A helical minibinder against ribosomal protein uL6

The binder covers a surface of strands and connecting loops on bacterial uL6, a protein of the large ribosomal subunit. One side of this patch is rich in glycine and proline, which leave the backbone open to hydrogen bonding. The other is a row of mostly polar strand side chains, and acidic residues are scattered around both. All the structures and binding outcomes described here come from computation, and none has been measured.

Target sequence: MSGNENLVSVGVTERTPPTERPLSRIGRQPIPIPPGVTAEVFYGGITVTGPQGTLTQKYHPEVNVKVEDDQIVVERLTERKFHHSLHGLTRSLIANAVTGVTDGYSKTLELMGVGYRVQQNGEGITLSVGYSHTVDVFPEEGLTMQVEGNNRVHVSGVDKQKVGQLAAKVRRVRPPNAYKEKGIRYQGEVLRLKPGKAAARRAV

Starting binder sequence: DILRRLRRRLRRLKRNSRAAKRSIRRNERRVKELKKNGDDGPYVYKFKVARAKKYLRQLRREIRKVRREIRAAQ

In silico complex, binder last:
Amino acid sequence: MSGNENLVSVGVTERTPPTERPLSRIGRQPIPIPPGVTAEVFYGGITVTGPQGTLTQKYHPEVNVKVEDDQIVVERLTERKFHHSLHGLTRSLIANAVTGVTDGYSKTLELMGVGYRVQQNGEGITLSVGYSHTVDVFPEEGLTMQVEGNNRVHVSGVDKQKVGQLAAKVRRVRPPNAYKEKGIRYQGEVLRLKPGKAAARRAV
Amino acid sequence: DILRRLRRRLRRLKRNSRAAKRSIRRNERRVKELKKNGDDGPYVYKFKVARAKKYLRQLRREIRKVRREIRAAQ
Repeated sequence: MSGNENLVSVGVTERTPPTERPLSRIGRQPIPIPPGVTAEVFYGGITVTGPQGTLTQKYHPEVNVKVEDDQIVVERLTERKFHHSLHGLTRSLIANAVTGVTDGYSKTLELMGVGYRVQQNGEGITLSVGYSHTVDVFPEEGLTMQVEGNNRVHVSGVDKQKVGQLAAKVRRVRPPNAYKEKGIRYQGEVLRLKPGKAAARRAV
Repeated sequence: DILRRLRRRLRRLKRNSRAAKRSIRRNERRVKELKKNGDDGPYVYKFKVARAKKYLRQLRREIRKVRREIRAAQ
């Protein structure tokens, strides 16, 4: 039996990264831990706790994460493009988690249009936006939805991606169209209406 | 050294408590500003205050625990 490449491939397919290559200071980009935040690293993840709550962020095991002197250090194992991409992604996820537990993330949606309204429904909301039926939207755990007046919805939480996703889900129930300002928009969103409506406004 | 570790943790907890108090004050000022302008106040800032107060209570409990541990180790 020759020293078959198949046997070598099986031995090399072990998933542990090479340990002979020390973590280098090249590619280290510390994430400062602000006052008020605590971070704990575990295998494949980090839990951060702050004034706004707690978030556990998992990350790819081929990225090295540790906490040193009030900083979170994310280090890639090699200089290869794959590990460079993992490093950037992991740093962003952890930085967003730190910001989320410190300050929180929020988005506000506004209902525009006569007869469009929203009501609080326990943890969720009920939208009346021109359909023959109402639409209920409920948050997953860790998110908060609050109605203000009858035309505003505040979405908040510690997880940036989930806050954005829930806000987008609400907007998609009745997005604004190109000709009218009716619909559900993000607060401060500028609508680009087609010239026909703009010409009619100018003629008045 | 156990005492050195406990004292370092106590300093961190006290620092975190001061930061939580600053977060509460900042968000309470924002609520007050919005009410002064006739806005019914963004409920998001009210929830931020409540969450930060909960965190501060947790920190105070941990401070008391660490102080007991320091006394026991002296």

The binder has 74 residues, arranged as two helices joined by a loop. On helix 1, R12 and R15 form salt bridges with target D70, N16 hydrogen-bonds to the backbone of target G36, and A19 rests on target P35. On helix 2, Y43, V44 and F47 lie across the target's strands, while K48, R51, A52 and Y55 gather around the turn containing target P51 and Q52. Each step changes the best design so far, the incumbent, and is judged against it.

1. With K14L and D40S, predicted binding is stronger, and this variant becomes the incumbent. Binder position 14, in helix 1, makes no lasting contact as either lysine or leucine. In the binder's loop, D40 only grazes target E148, whereas serine sits against that glutamate and hydrogen-bonds to it. Trading a negative charge for a hydroxyl beside an acid plausibly explains the gain, although the effects of the two changes cannot be separated.

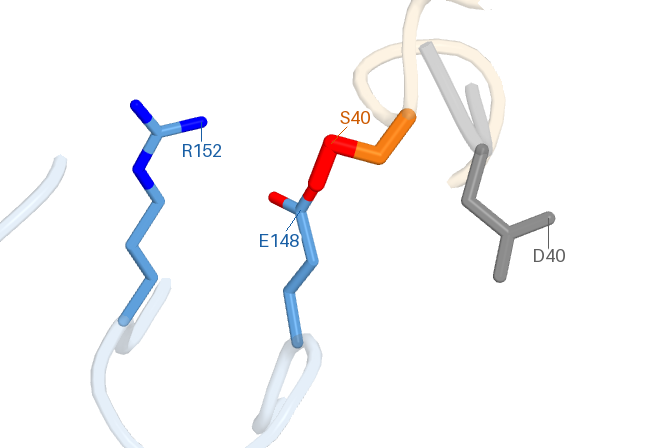
D40S is shown with target E148 and R152, with the old side chain in gray, the new one in orange and the target's residues in blue. Each close-up shows one of several predicted models, with close polar atoms joined by dashes; the description keeps to bonds found in a majority of the models.

2. Y55F is expected to reduce affinity greatly, and the incumbent stays. The tyrosine, on helix 2, lies over target G36, T49, G50 and P51 and hydrogen-bonds to the backbone of G36. Phenylalanine keeps the ring and removes only the hydroxyl, yet the binder can no longer be placed reliably on the target. The likely inference is that the hydroxyl anchors the ring on a patch with few side chains to hold it.

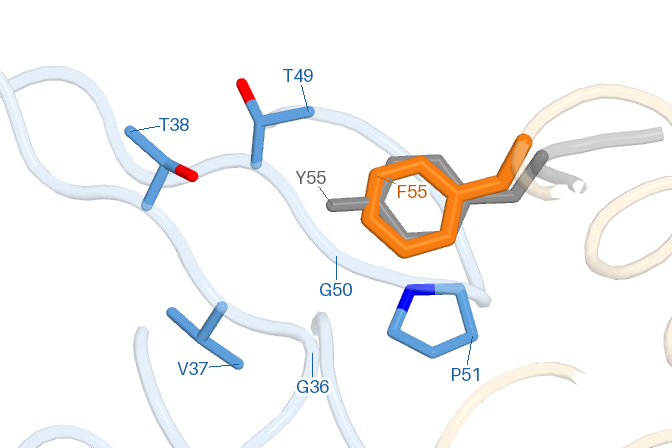
Y55F is shown among target G36, V37, T38, T49, G50 and P51.

3. V44I and K48E together are predicted to destabilize the complex severely, so neither is kept. In the incumbent's helix 2, V44 touches target H154, while K48 lies along target Q52, bonds to it through the main chain, and also hydrogen-bonds to the backbone of target D103. The variant has no dependable binding mode to inspect. Glutamate cannot donate a hydrogen bond as lysine does, and it brings negative charge toward an aspartate, which makes it the likelier cause on chemical grounds.

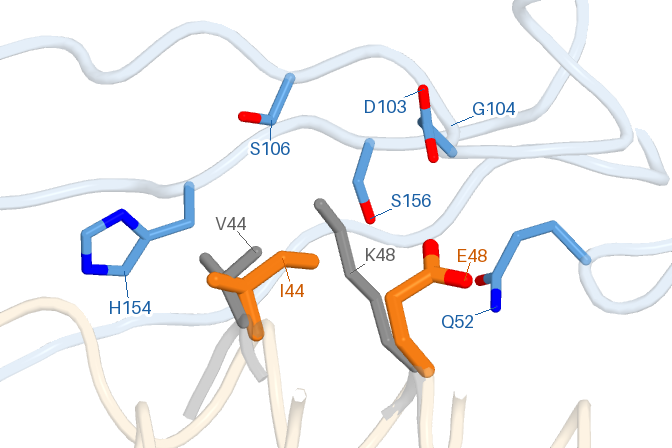
K48E and V44I are overlaid on the incumbent's pose, near target Q52, D103, S106 and H154.

4. Predicted affinity decreases sharply with Y55E, and the tyrosine is retained. No convincing arrangement of the complex emerges. Glutamate offers neither a ring to cover target G50 and P51 nor a donor for the backbone of target G36. Taken with step 2, this suggests that neither a ring alone nor a polar tip alone is enough here.

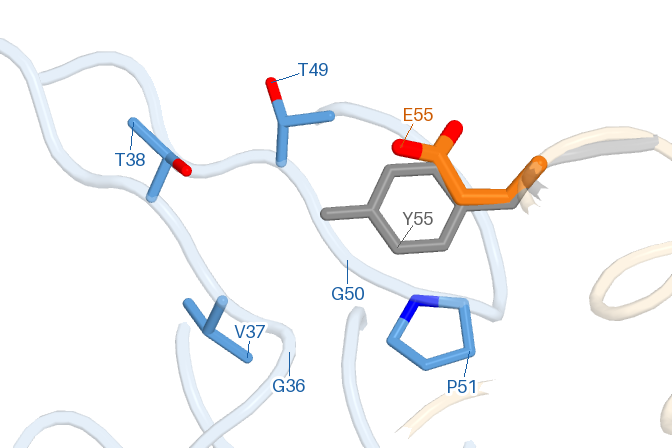
Y55E is overlaid on the incumbent's pose, beside target G36, T49, G50 and P51.

5. The pair R12Y and F47Y makes predicted binding much weaker and is discarded. R12, on helix 1, has no persistent contact in the incumbent, despite its salt bridge in the starting design. F47, on helix 2, rests on target T144 and Q146. The variant's position is too uncertain to assign new contacts. An added hydroxyl might fit poorly against the strand, or the lost positive charge might matter, but the old contacts do not explain so large a drop.

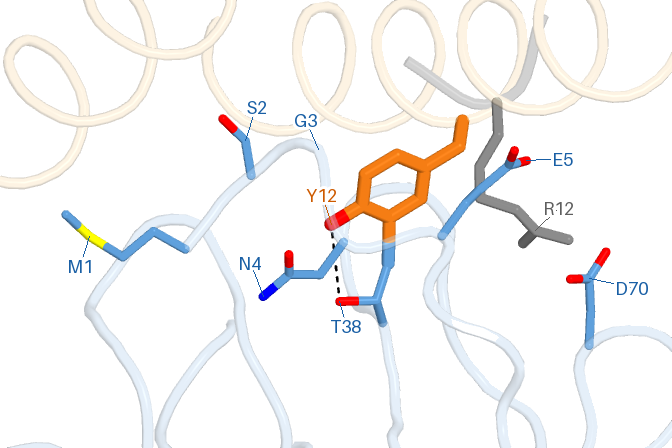
R12Y is shown with target T38, D70 and the N-terminal residues M1 to E5.

6. R15F with R51Y is expected to reduce affinity substantially, leaving the incumbent in place. R15 supplies helix 1's salt bridge to target D70, and R51 on helix 2 runs along target Q52 and hydrogen-bonds to target T144. With aromatic rings at both positions, the binder finds no well-defined seat. Phenylalanine cannot pair with the aspartate, and a rigid tyrosine may crowd the turn around Q52, so either change could be responsible.

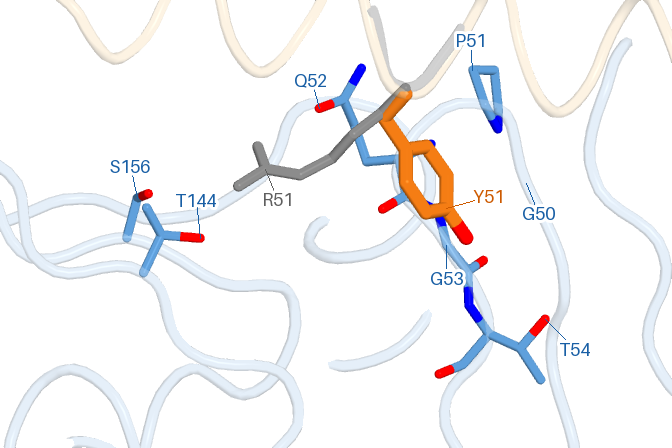
R51Y is overlaid on the incumbent's pose, near target P51, Q52, T144 and S156.

7. With N16R and A19D, predicted affinity decreases steeply, and both changes are dropped. These helix 1 positions face a target loop at close range: N16 hydrogen-bonds to target T38 and the backbone of target G36, and A19 sits on target P35. The variant cannot be positioned with any certainty. Arginine is probably too long to reproduce the asparagine's bonds, and aspartate would press a charge against a proline ring, though their separate costs are unknown.

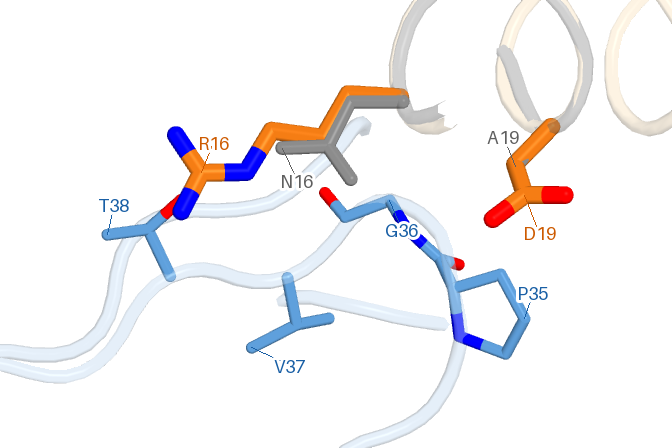
N16R and A19D are overlaid on the incumbent's pose, against target P35, G36, V37 and T38.

8. R51N is predicted to stabilize the complex and gives a new incumbent. The arginine leans on target Q52 but makes its hydrogen bond with target T144. Asparagine gives up that bond and forms one with Q52 itself, while staying in close contact with it. Since this is the only change, the gain belongs to it. A short amide seems well matched to the glutamine, perhaps because it has less flexibility to lose on binding than arginine does.

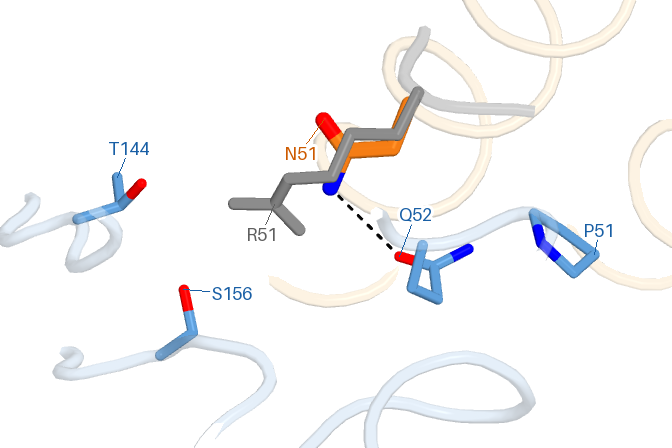
R51N is shown with target P51, Q52, T144 and S156.

9. V44I and F47E leave predicted affinity about the same, and the incumbent is unchanged. Isoleucine touches target S106 and H154, just as valine now does. At binder position 47, glutamate loses the ring's contact with target Q146, but stays against target T144 and hydrogen-bonds to both it and target S156. Bonds to these hydroxyl-bearing residues may make up for the lost aromatic surface. The tolerance of V44I here also points toward K48E as the trouble in step 3, although the backgrounds differ.

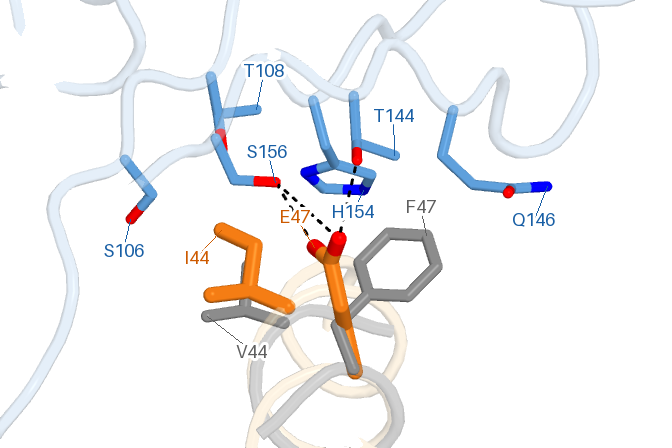
F47E and V44I are shown over target S106, T144, Q146, H154 and S156.

10. Predicted binding is weaker with K48F and Y55F, and the pair is set aside. The binder moves to a different pose, in which F48 meets target V135, V137, K169 and V173, and F55 meets target E123 and F138. Neither phenylalanine can make the side-chain hydrogen bonds that tie K48 and Y55 to the target backbone at D103 and G36. Losing those directional anchors while adding nonpolar surface may be what sends the binder to a greasier patch.

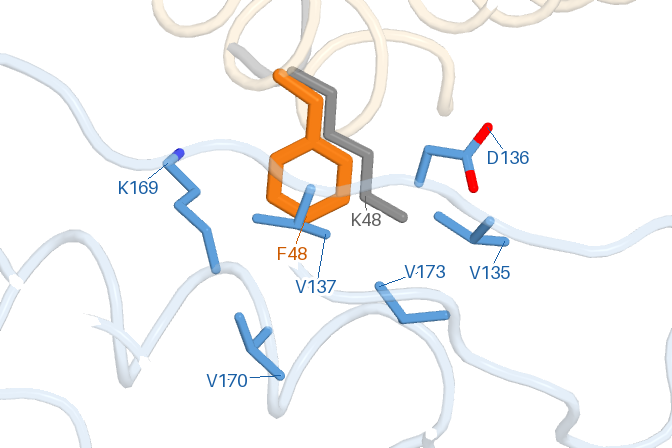
K48F is shown near target V135, V137, K169 and V173, with the earlier binder overlaid on the variant's pose.

11. Y43I and V49A are expected to enhance affinity greatly, and both pass into the new incumbent. On helix 2, Y43 spreads across target Q146, E148 and H154, whereas isoleucine touches only Q146. Binder position 49 has no regular partner on the target before or after. Elsewhere, binder S23 comes to rest on target P51, and binder V44 leaves target S106. A more compact side chain at 43 may let the helices settle better, and alanine favors a helix more than valine does. The contacts alone do not account for the size of the gain or show which change supplies it.

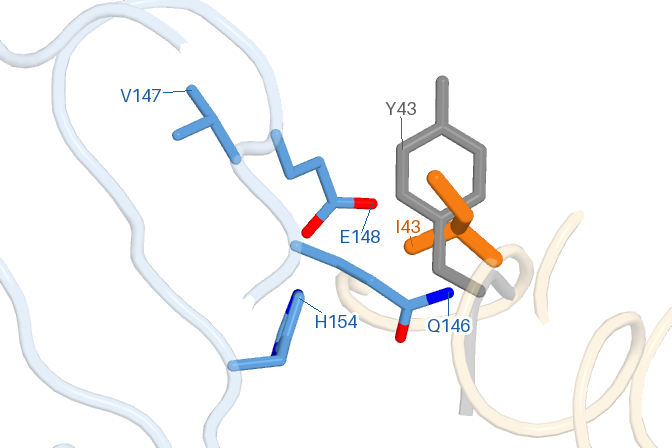
Y43I is shown with target Q146, V147, E148 and H154.

12. S40Q with K48L is predicted to destabilize the complex and is not carried forward. By now, S40 in the binder's loop lies against target R152 and hydrogen-bonds to target Q187. The variant binds in another pose, where Q40 has no settled partner and L48 touches target V135, in place of the lysine's contacts with target Q52 and D103. As in step 10, a nonpolar residue at 48 accompanies a move toward V135. This suggests that the lysine helps specify the site, though both steps include a second change.

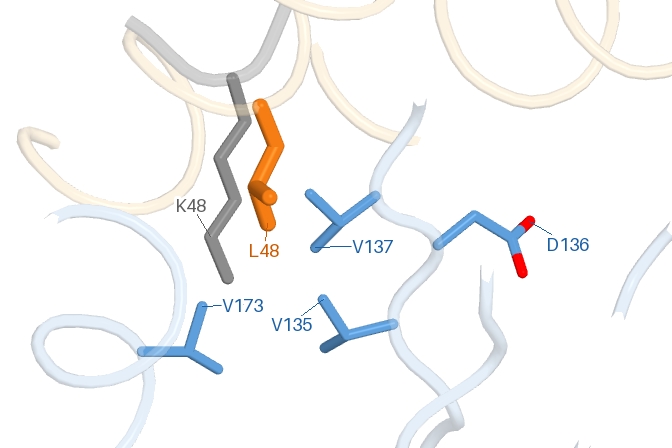
K48L is shown near target V135, D136, V137 and V173, with the earlier binder overlaid on the variant's pose.

13. With V31A and E69D, predicted binding is essentially unchanged, so the incumbent stands. Binder position 31 is in helix 1 and position 69 in helix 2, and neither engages the target with its old or its new side chain. Shortening them therefore takes nothing directly from the interface.

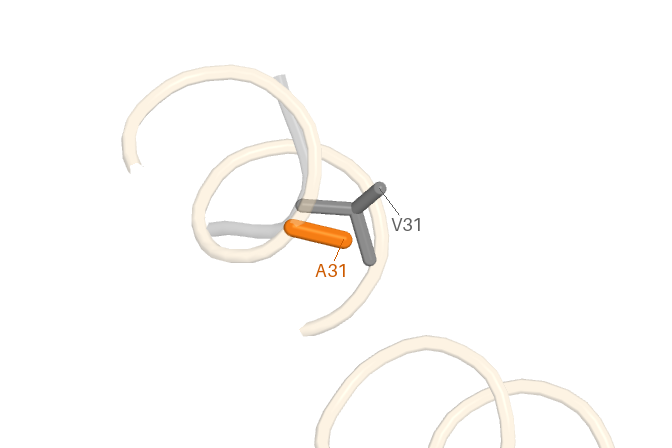
V31A is shown on the binder, with no target residue close enough to draw.

14. E33R has no appreciable effect on predicted affinity and is not adopted. It reverses a charge on helix 1, but neither glutamate nor arginine holds a contact with the target. Although the site contains several acids, extra positive charge apparently brings little when it has no partner.

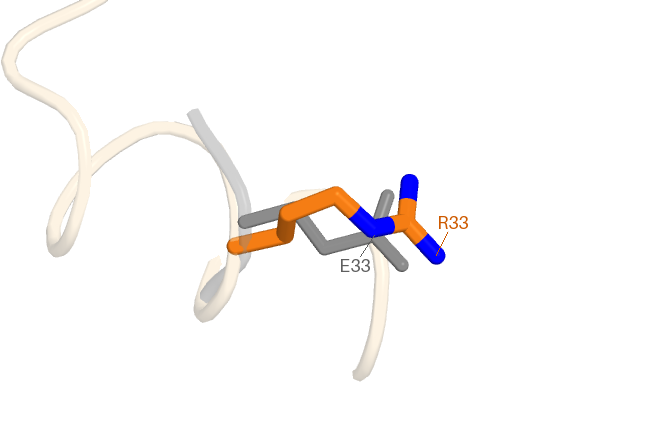
E33R is shown on the binder, with no target residue near enough to include.

15. Predicted affinity holds roughly level with R9K and P42A, and the incumbent remains. R9K preserves the charge at a helix 1 position outside the interface. P42, at the start of helix 2, just brushes target E148, and alanine loses that slight contact. The hydrogen bond from binder S40 to target Q187 also disappears, which suggests that it contributes little.

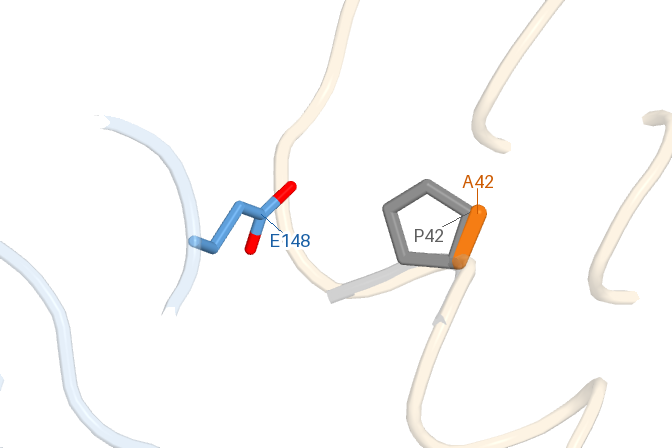
P42A is shown beside target E148.

16. S17K and G38R are expected to leave affinity much as it is, and neither is taken up. Binder position 17, in helix 1, and position 38, in the loop, form no sustained contact in either version. Binder S40 regains a hydrogen bond to target E148 without any clear benefit. Together with step 15, this suggests that the loop's polar contacts can now come and go with little consequence.

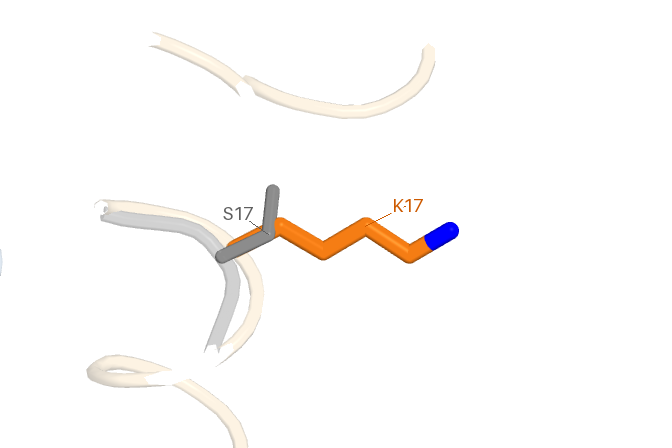
S17K is shown on the binder, with no target residue within drawing distance.

17. P42V and A52F make predicted binding far weaker, and the incumbent is kept. P42 has only its glancing contact with target E148, but A52, further along helix 2, comes close enough to target P51 for their backbones to hydrogen-bond. The variant has no trustworthy placement. A phenyl ring probably cannot fit where the main chains approach so closely. The tolerance of alanine at 42 supports that reading, although valine there could carry its own cost.

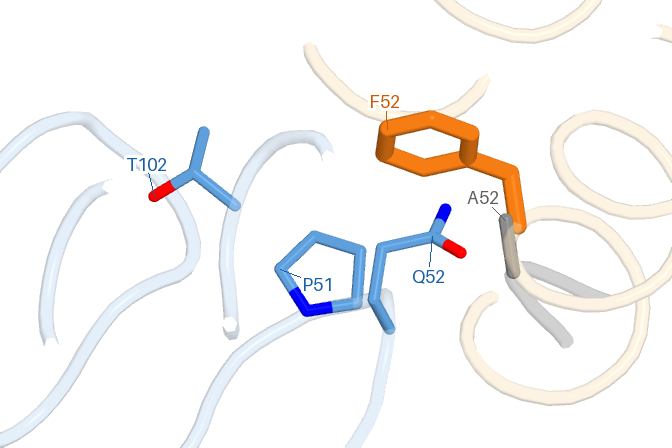
A52F is shown with target P51, Q52 and T102.

The best design overall is the incumbent from step 11. It carries K14L, D40S, Y43I, V49A and R51N. Its predicted binding is much stronger than that of the starting design, and its interface is modelled with confidence.

Final binder sequence: DILRRLRRRLRRLLRNSRAAKRSIRRNERRVKELKKNGDSGPIVYKFKAANAKKYLRQLRREIRKVRREIRAAQ

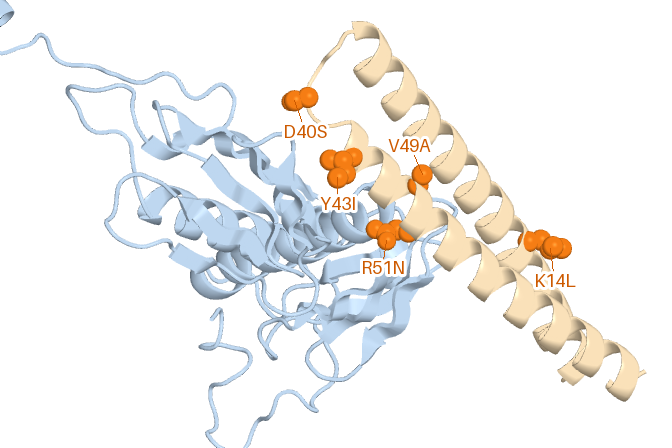
The whole final complex is shown with the target in pale blue, the binder in pale orange and the side chains that differ from the start as orange spheres.

The predictions favor a binder that fits closely against the target's glycine- and proline-rich loops and hydrogen-bonds to exposed backbone. The clearest preference is for tyrosine at binder position 55, with its ring over target G50 and P51 and its hydroxyl at target G36. Asparagine is favored over arginine at 51, where it pairs with target Q52. Paired changes argue less directly for lysine at 48, reaching the backbone of target D103, and for a small residue at 52. On helix 1, they support arginine at 15 opposite target D70, asparagine at 16 beside target G36 and T38, and alanine at 19 on target P35. The final model also places binder S23 on target P51 and binder R26 in a salt bridge with target D103, though no step changes either.

Over the target's strands, the predictions allow more variety. The best design has serine at binder position 40 and isoleucine at 43, while valine or isoleucine at 44 and phenylalanine or glutamate at 47 appear comparable in the combination tried. They argue against removing the hydroxyl at 55 and, more tentatively, against bulky residues at 16, 51 and 52, acids at 19, 40 and 48, and nonpolar replacements at 48. Changes confined to positions outside the interface, including added positive charge, leave predicted affinity about where it is.